# Shaping a nanobody against LpqH

The binder covers a surface made mostly of β-strands on LpqH, a lipoprotein from Mycobacteriaceae. Serines and threonines lie beside a patch of valine, alanine and glycine, and loops add a few further contacts. All structures and binding outcomes described here come from computation, not experiment.

Target sequence: MITTTPASAAPAPPGQSSGTPTETQAVAGGARLTIDGKSEDFKGQLSCTTSAETTNIVISQPTATIAIAMSQDASNVQSVGIGRVDGVSLSFQEHAAGVEAKATKDGNNYEIKGTAIGYDKDNPDKQITESFEIQVTCP

Starting nanobody: EVQLVESGGGQVETGGSLRLSCQASGSTDSIYFEAWFRQRPGKEREFVATIFVKSGITTYGSSVKGRFTISRDNAKSTVYLQMNSLKPEDTAVYYCYAVGKYGDSWGQGTQVTVSS

Folding the sequences together gives this model.
């Protein structure tokens, strides 16, 4: 279904891009999430949005979210957030000291991996660094 | 650490409109992603809308797209949910959610009730 409009942010046509998309609709989907070598399926609602400048991927569960921002061509990872129920939330931001992230795009398949920072909930002065990998296929 | 406080909930008739606000405080410049979730009576909490702080890119759940709009005033660290064409099935507790450098945070929720 094609949605368009000058009156509000234009919806995307089928596929990844349109004239001026700045908003999308989430669909059922998921990612394979690996933290320090331990993998799980992170299933929920998936949205992939590519604009002229960025690609943004969101996977949402009832109480947790993976949110990824990168350059349009995936050459530069801008931010990664990994929220988890009853666990340490992890984040990566471009230019943060001591962490790196890289993305690979192959068609609609994305792999984002690197290191991210978390904080112990009982000792917020203690910084934790974990490796992560997120594999997701955009519709 | 970030604290989130929702406001703007209340009772409204079917077809009406309501605007929710979520005020962030604390380390607010660390936030890069915010969202609204809701929990309808007897249901699991579900995704409603998201916004990336830097790019402004938004995403909506299928049941609210076209009716709800998420936006953010970056200077005030405040995110909004404009809800139009409300239906009884939109009745829920609405929760603000933020992710940033120091992890994620949830608000306490604000009740929205849509009467027939």
């Amino acid at each position: 279904m094609i949605t368009t409009t000058p009156a509000s942010a234009a919806p995307a046509p089928p596929g990844q891009s349109s004239g001026t998309p700045t908003e999308t609709q989430a669909v059922a989907g998921g990612a394979r999430l690996t933290i320090d070598g331990k993998s799980e399926d992170f299933k929920g609602q998936l949205s992939c949005t590519t604009s002229a400048e960025t690609t943004n991927i969101v996977i949402s569960q009832p109480t947790a979210t993976i949110a990824i921002a990168m350059s349009q061509d995936a050459s530069n990872v801008q931010s990664v957030g990994i929220g988890r129920v009853d666990g340490v939330s992890l984040s990566f931001q471009e230019h943060a000291a001591g962490v790196e992230a890289k993305a690979t795009k192959d068609g609609n398949n994305y792999e984002i991996k690197g290191t991210a920072i978390g904080y112990d909930k009982d000792n917020p002065d203690k910084q934790i660094t974990e490796s992560f990998e997120i594999q997701v296929t955009c519709p | 650490e970030v604290q989130l406080v929702e406001s703007g909930g209340g009772q409204v008739e079917t077809g009406g409109s309501l605007r929710l606000s979520c005020q962030a405080s604390g380390s607010t410049d660390s936030i890069y992603f915010e969202a609204w979730f809701r929990q309808r009576p007897g249901k699991e909490r579900e995704f409603v809308a998201t916004i990336f702080v830097k790019s402004g890119i938004t995403t909506y759940g299928s049941s609210v797209k076209g009716r709800f709009t998420i936006s953010r005033d970056n200077a005030k660290s405040t995110v909004y949910l404009q809800m139009n064409s409300l239906k009884p099935e939109d009745t829920a507790v609405y929760y603000c959610y933020a992710v940033g450098k120091y992890g994620d945070s949830w608000g306490q929720g604000t009740q929205v009730t849509v009467s027939s």

Numbering is sequential along each chain rather than following an antibody scheme. At the start, binder Phe33 in CDR1 and Phe52 in CDR2 cover target Val58 and Ala67. Binder Thr58 and Tyr60 pair backbone to backbone with target Thr22, Thr24 and Ala26, while CDR3 reaches target Gly81, Ser91 and Tyr119. Each trial changes the current lead, the best binder so far, and is compared with it.

## Trial 1

What happens on changing lysine 54 to glutamate and isoleucine 57 to arginine?

Result: The predicted effect is strongly negative. In the current lead, Ile57 rests against target Thr49 and Asn56, while Lys54 has no lasting contact. The variant cannot be placed reliably, so neither charge change can be singled out.

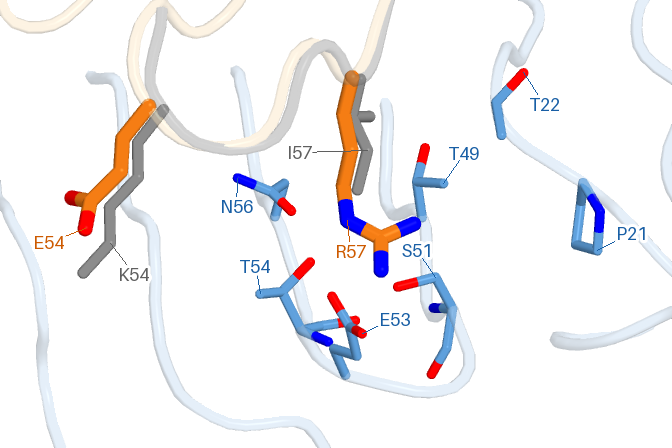
Isoleucine 57 to arginine and lysine 54 to glutamate, overlaid on the earlier pose near target Thr49 and Asn56, with old side chains gray, new ones orange and target residues blue. Dashes in these pictures mark polar contacts in a single prediction; a bond that most other predictions lack is treated as absent in the text.

## Trial 2

How do lysine 54 to histidine and threonine 59 to tyrosine fare?

Result: The variant ranks far lower, and its binding position is uncertain. Binder Thr59 hydrogen-bonds to target Thr24 and Ser47 in the current lead. A tyrosine may be too long for that site, though His54 could also contribute.

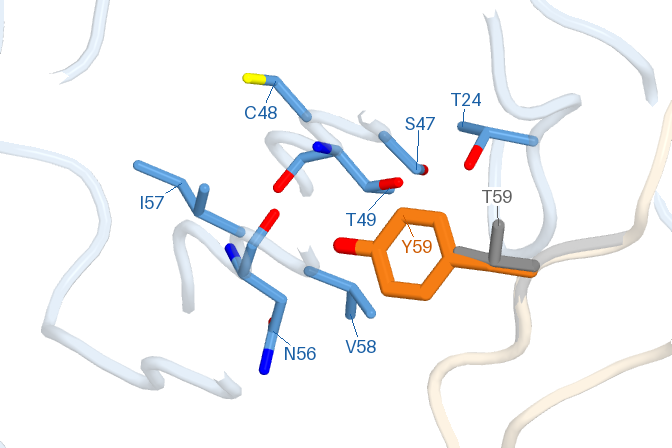
Threonine 59 to tyrosine, overlaid on the earlier pose near target Thr24 and Ser47.

## Trial 3

What follows from threonine 50 to methionine and glycine 56 to asparagine?

Result: Predicted affinity decreases sharply, and the binder sits differently. Its Thr50 grazes target Val58, and the longer Met50 only brushes Val58 and Ala67. Binder position 56 loses a faint contact with target Thr22. These marginal contacts do not explain the drop.

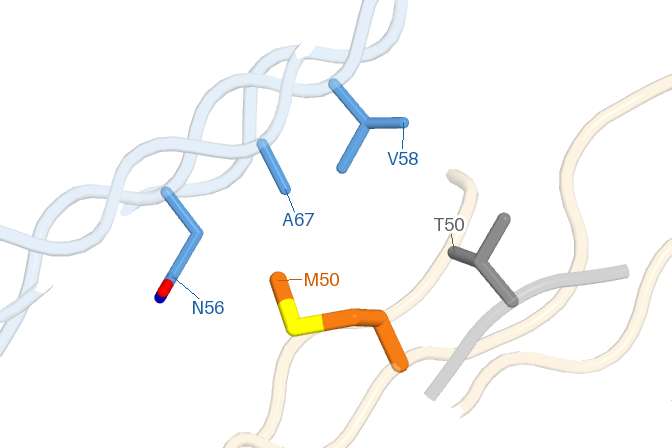
Threonine 50 to methionine beside target Asn56, Val58 and Ala67.

## Trial 4

What if glycine 56 to asparagine comes with aspartate 104 to serine?

Result: The pair is predicted to impair binding severely, and no dependable pose emerges. Binder Asp104 normally lies against target Gly83. Both Asn56 variants fare poorly, suggesting that CDR2 benefits from glycine's backbone freedom, but neither isolates that change.

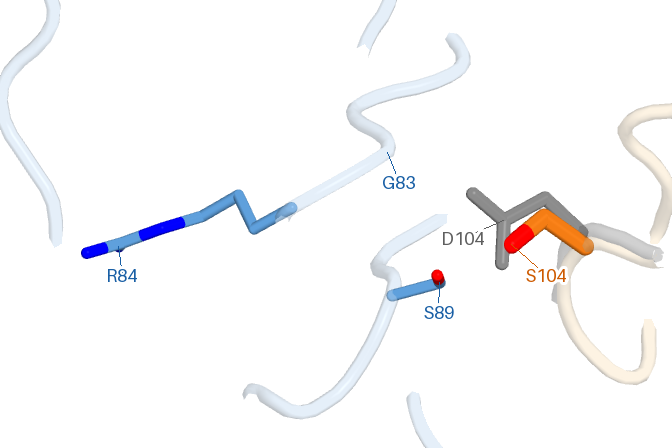
Aspartate 104 to serine, overlaid on the earlier pose near target Gly83, Arg84 and Ser89.

## Trial 5

What does isoleucine 57 to valine do alone?

Result: The ranking is essentially unchanged, and the current lead stays. Valine is one carbon smaller but still branched and nonpolar, and it keeps the contacts with target Thr49 and Asn56. Hydrogen bonds from binder Thr59 to target Thr24 and binder Gly100 to target Ser91 disappear without evident cost.

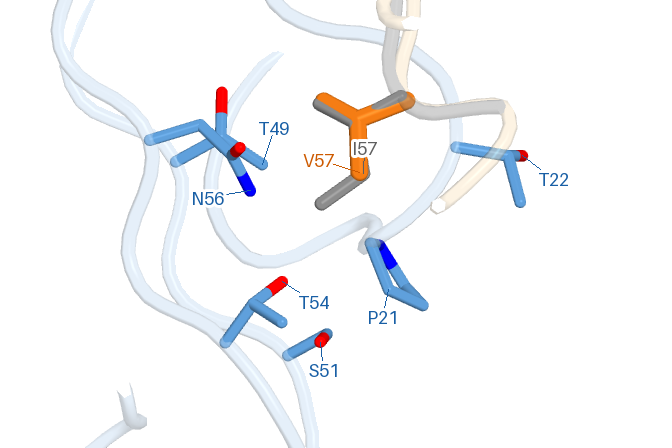
Isoleucine 57 to valine beside target Thr49 and Asn56.

## Trial 6

How does the design respond to serine 55 to arginine and glycine 100 to valine?

Result: The changes are predicted to destabilize the complex greatly. In the current lead, Ser55 skims target Thr54 and Asn56, and the Gly100 backbone bonds to target Ser91. Added bulk may crowd either site, but the variant's placement is too uncertain to tell.

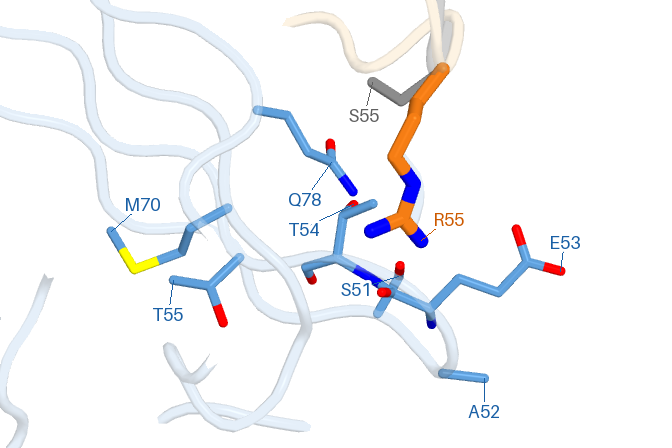
Serine 55 to arginine, overlaid on the earlier pose near target Glu53 and Thr54.

## Trial 7

What about serine 55 to threonine with isoleucine 57 to glutamate?

Result: This design ranks far lower and has no reliable pose. Glutamate brings a charge where binder Ile57 offers a nonpolar surface to target Thr49 and Asn56. That is a plausible cost, although Thr55 may share the responsibility.

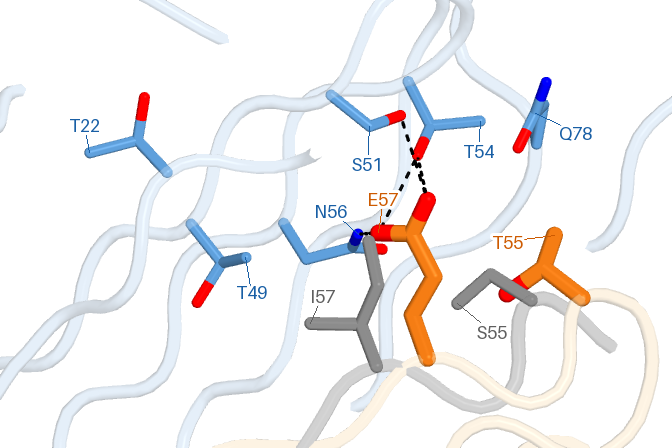
Isoleucine 57 to glutamate and serine 55 to threonine near target Thr49, Thr54 and Asn56.

## Trial 8

In CDR3, what comes of glycine 100 to alanine and tyrosine 102 to proline?

Result: Predicted affinity decreases steeply. Binder Pro102 keeps the contact with target Tyr119 and takes over the backbone bond to target Ser91, which Ala100 only grazes. However, the pose shifts: binder Arg45 and Trp106 meet target Val85, while binder Tyr32 loses packing against target Val80 and Gly81, and binder Phe33 leaves target Val58. A stiffer loop may cause this displacement.

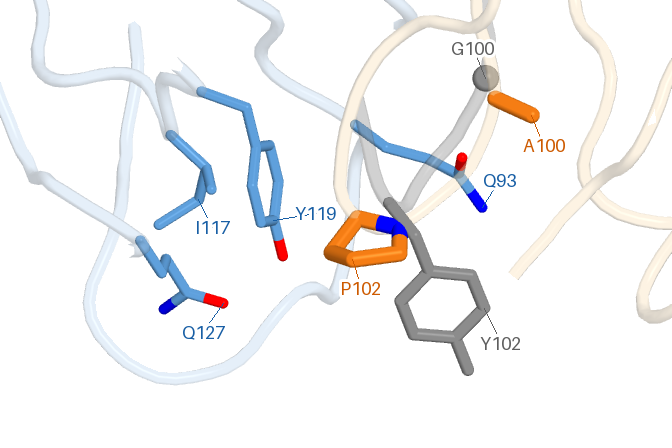
Tyrosine 102 to proline and glycine 100 to alanine near target Gln93 and Tyr119, with the old binder overlaid on the new pose.

## Trial 9

What does valine 99 to leucine do alone?

Result: It is predicted to improve binding and joins the current lead. Both side chains lie on target Gly81, whose lack of a side chain may leave room that leucine fills better. Binder Phe37 and Glu44 also gain contacts with target Ser60 and Pro62, respectively, although binder Thr59 and Gly100 lose their bonds to target Thr24 and Ser91.

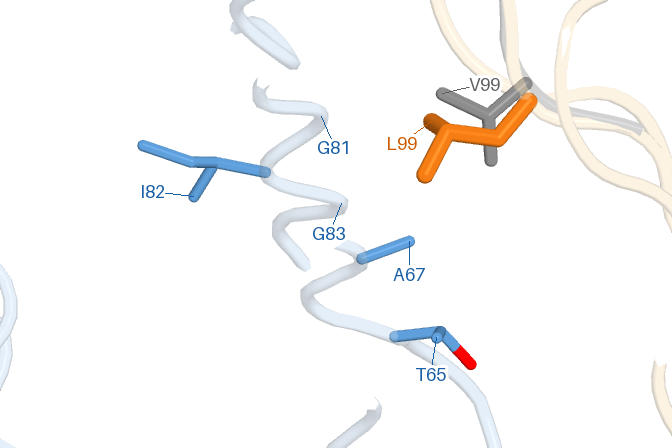
Valine 99 to leucine beside target Thr65, Ala67 and Gly81.

## Trial 10

How do phenylalanine 52 to tyrosine and leucine 99 to phenylalanine fare?

Result: The predicted effect is heavily negative, with no trustworthy placement. Binder Phe52 covers a largely nonpolar patch including target Val58, Ala67 and Ala69, where a hydroxyl might lack a partner. Alternatively, a ring at binder position 99 may be too large over target Gly81.

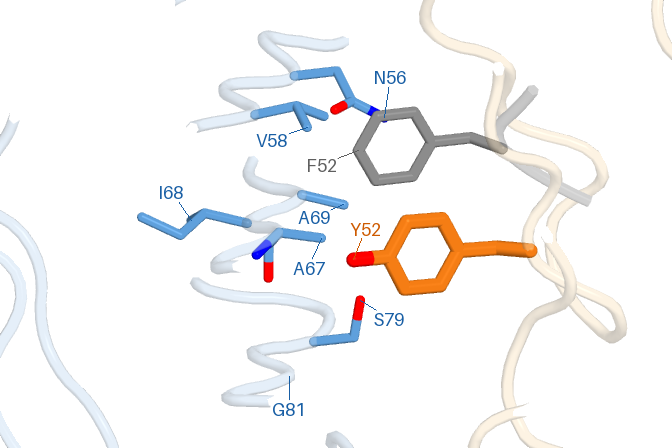
Phenylalanine 52 to tyrosine near target Val58, Ala67 and Ala69.

## Trial 11

What if isoleucine 57 to glutamate comes with threonine 58 to serine?

Result: The variant ranks much lower. Binder Glu57 trades packing against target Thr49 and Asn56 for hydrogen bonds to Ser51 and Thr54. Binder position 58 loses its light touch on target Thr24, and binder Asp104 its bond to target Ser89. The new polar bonds apparently do not repay these losses.

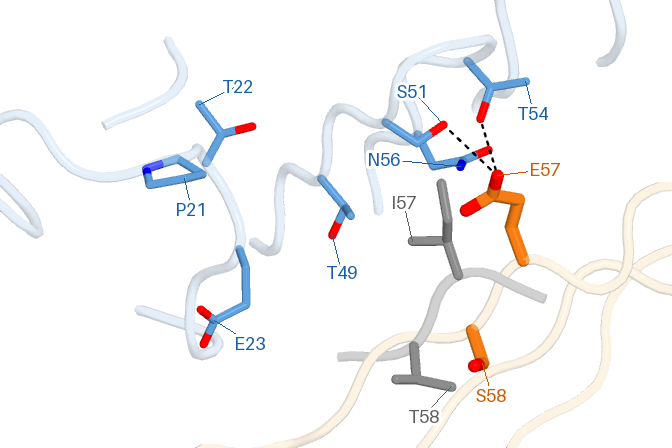
Isoleucine 57 to glutamate and threonine 58 to serine near target Thr49, Ser51 and Thr54.

## Trial 12

What follows from phenylalanine 52 to tryptophan and lysine 101 to phenylalanine?

Result: Predicted affinity increases, and both changes are carried forward. Binder Trp52 spreads a larger ring over the same target residues: Asn56, Val58, Ala67, Ile68 and Ala69. Binder Phe101 keeps lysine's backbone bond to target Ser91 and adds packing against Gln93 and Ala96. Binder Thr59 also regains its bond to target Thr24. Either ring, or both, could account for the gain.

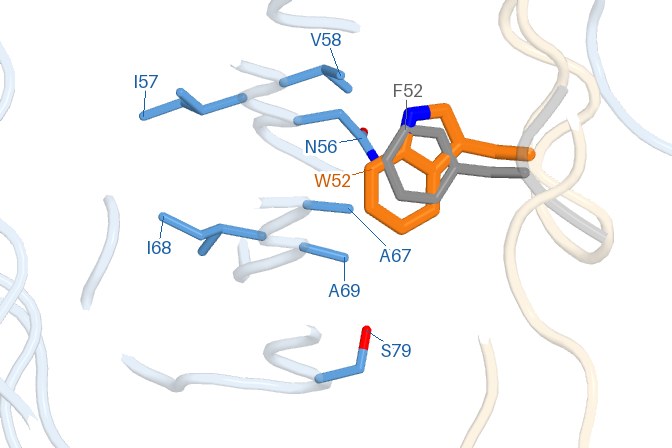
Phenylalanine 52 to tryptophan near target Asn56, Val58 and Ala67.

## Trial 13

What about serine 55 to asparagine with tyrosine 102 to glycine?

Result: The pair is predicted to stabilize the complex and enters the current lead. Binder Asn55, with its longer amide side chain, hydrogen-bonds to target Thr54 and Asn56, which serine only skims. Binder Gly102 gives up tyrosine's contact with target Tyr119 and takes over the backbone bond to Ser91. Neighbouring binder Phe101 now also lies against target Ser91, Phe92 and Ile117, perhaps because glycine lets the loop settle. The two contributions cannot be separated.

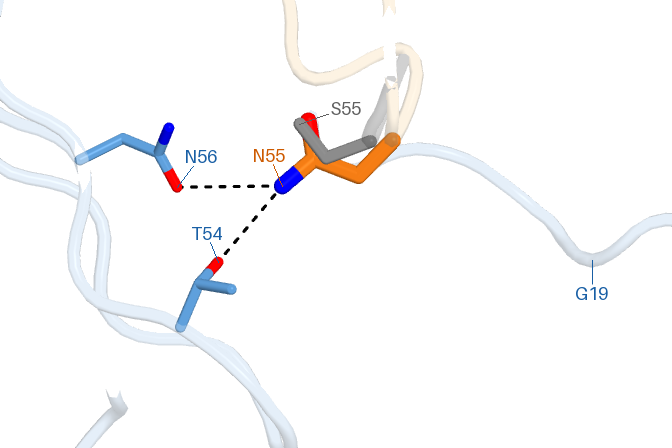
Serine 55 to asparagine beside target Thr54 and Asn56.

## Trial 14

What does phenylalanine 101 to asparagine do alone?

Result: It is predicted to impair binding greatly. The ring's broad contact with target Ser91, Phe92, Gln93, Ala96 and Ile117 gives way to glancing touches on Ser91, Gln93 and Tyr119. Binder Tyr32, Asn55 and Thr58 also lose hydrogen bonds, suggesting that in this design the ring steadies the wider interface.

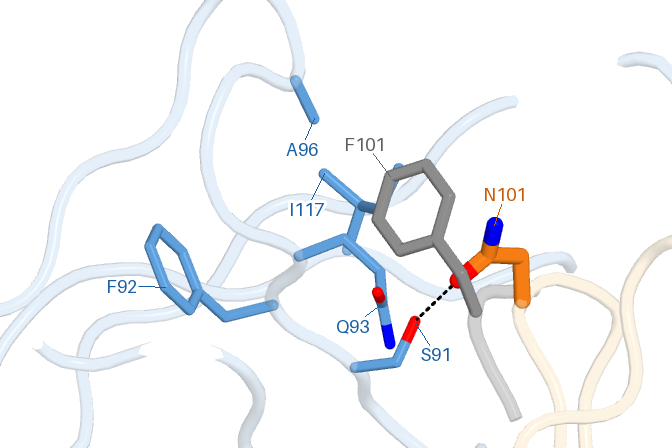
Phenylalanine 101 to asparagine near target Phe92, Gln93 and Ile117.

## Trial 15

What if phenylalanine 33 to leucine accompanies phenylalanine 101 to asparagine?

Result: The predicted effect is roughly neutral, so the current lead stays. Binder Leu33 keeps target Val58 but loses Thr65 and Ala67. Binder Asn101 replaces the ring's packing with backbone and side-chain bonds to target Ser91, and binder Tyr97 gains a bond to the backbone of target Thr65. Leu33 thus appears to offset the cost of Asn101, possibly by letting the interface readjust.

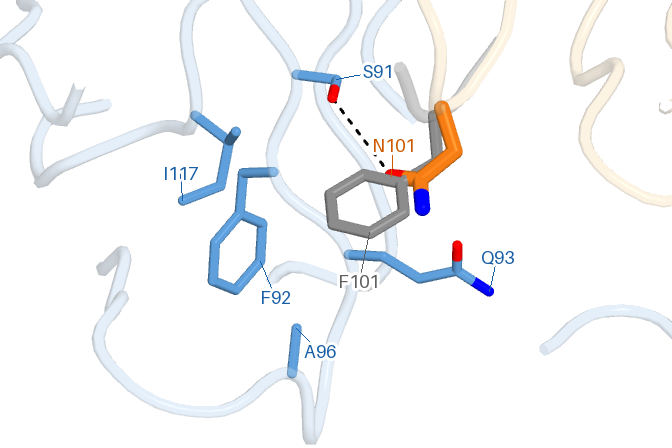
Phenylalanine 101 to asparagine near target Ser91, Gln93 and Ala96.

## Which design ranks highest?

The design from trial 13 ranks far higher than the start and has a confidently predicted interface. It carries phenylalanine 52 to tryptophan, serine 55 to asparagine, valine 99 to leucine, lysine 101 to phenylalanine and tyrosine 102 to glycine.

Final sequence: EVQLVESGGGQVETGGSLRLSCQASGSTDSIYFEAWFRQRPGKEREFVATIWVKNGITTYGSSVKGRFTISRDNAKSTVYLQMNSLKPEDTAVYYCYALGFGGDSWGQGTQVTVSS

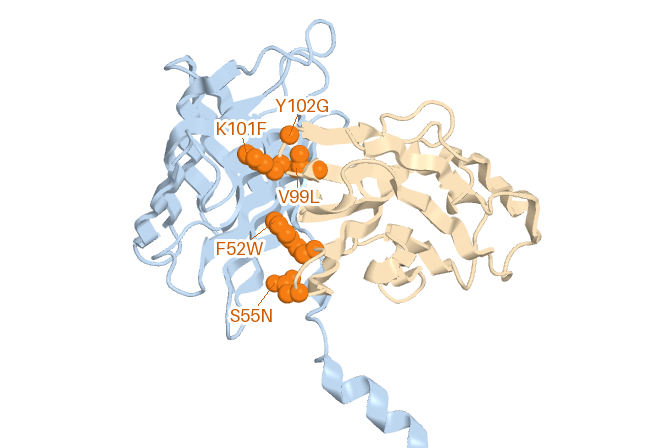
The final complex, with the target pale blue, the binder pale orange and side chains that differ from the start as orange spheres.

## What does LpqH want from a binder?

The predictions favor nonpolar cover for the target's small residues: binder Trp52 over target Val58, Ala67 and Ala69, and binder Leu99 over target Gly81. In CDR3, they favor an aromatic Phe101 against target Phe92, Gln93 and Ile117, beside a flexible binder Gly102. Asparagine at 101 matches this only when paired with Leu33.

In CDR2, they favor an amide at 55 for target Thr54 and Asn56, and isoleucine or valine at 57. Binder residues 58 to 60 retain their hydrogen bonds along the target strand around Thr24.

Designs with a charge at binder position 57, asparagine at 56, a ring at 59 or 99, or a side chain at 100 rank far lower. These are changes to avoid provisionally, since each is tested only alongside another.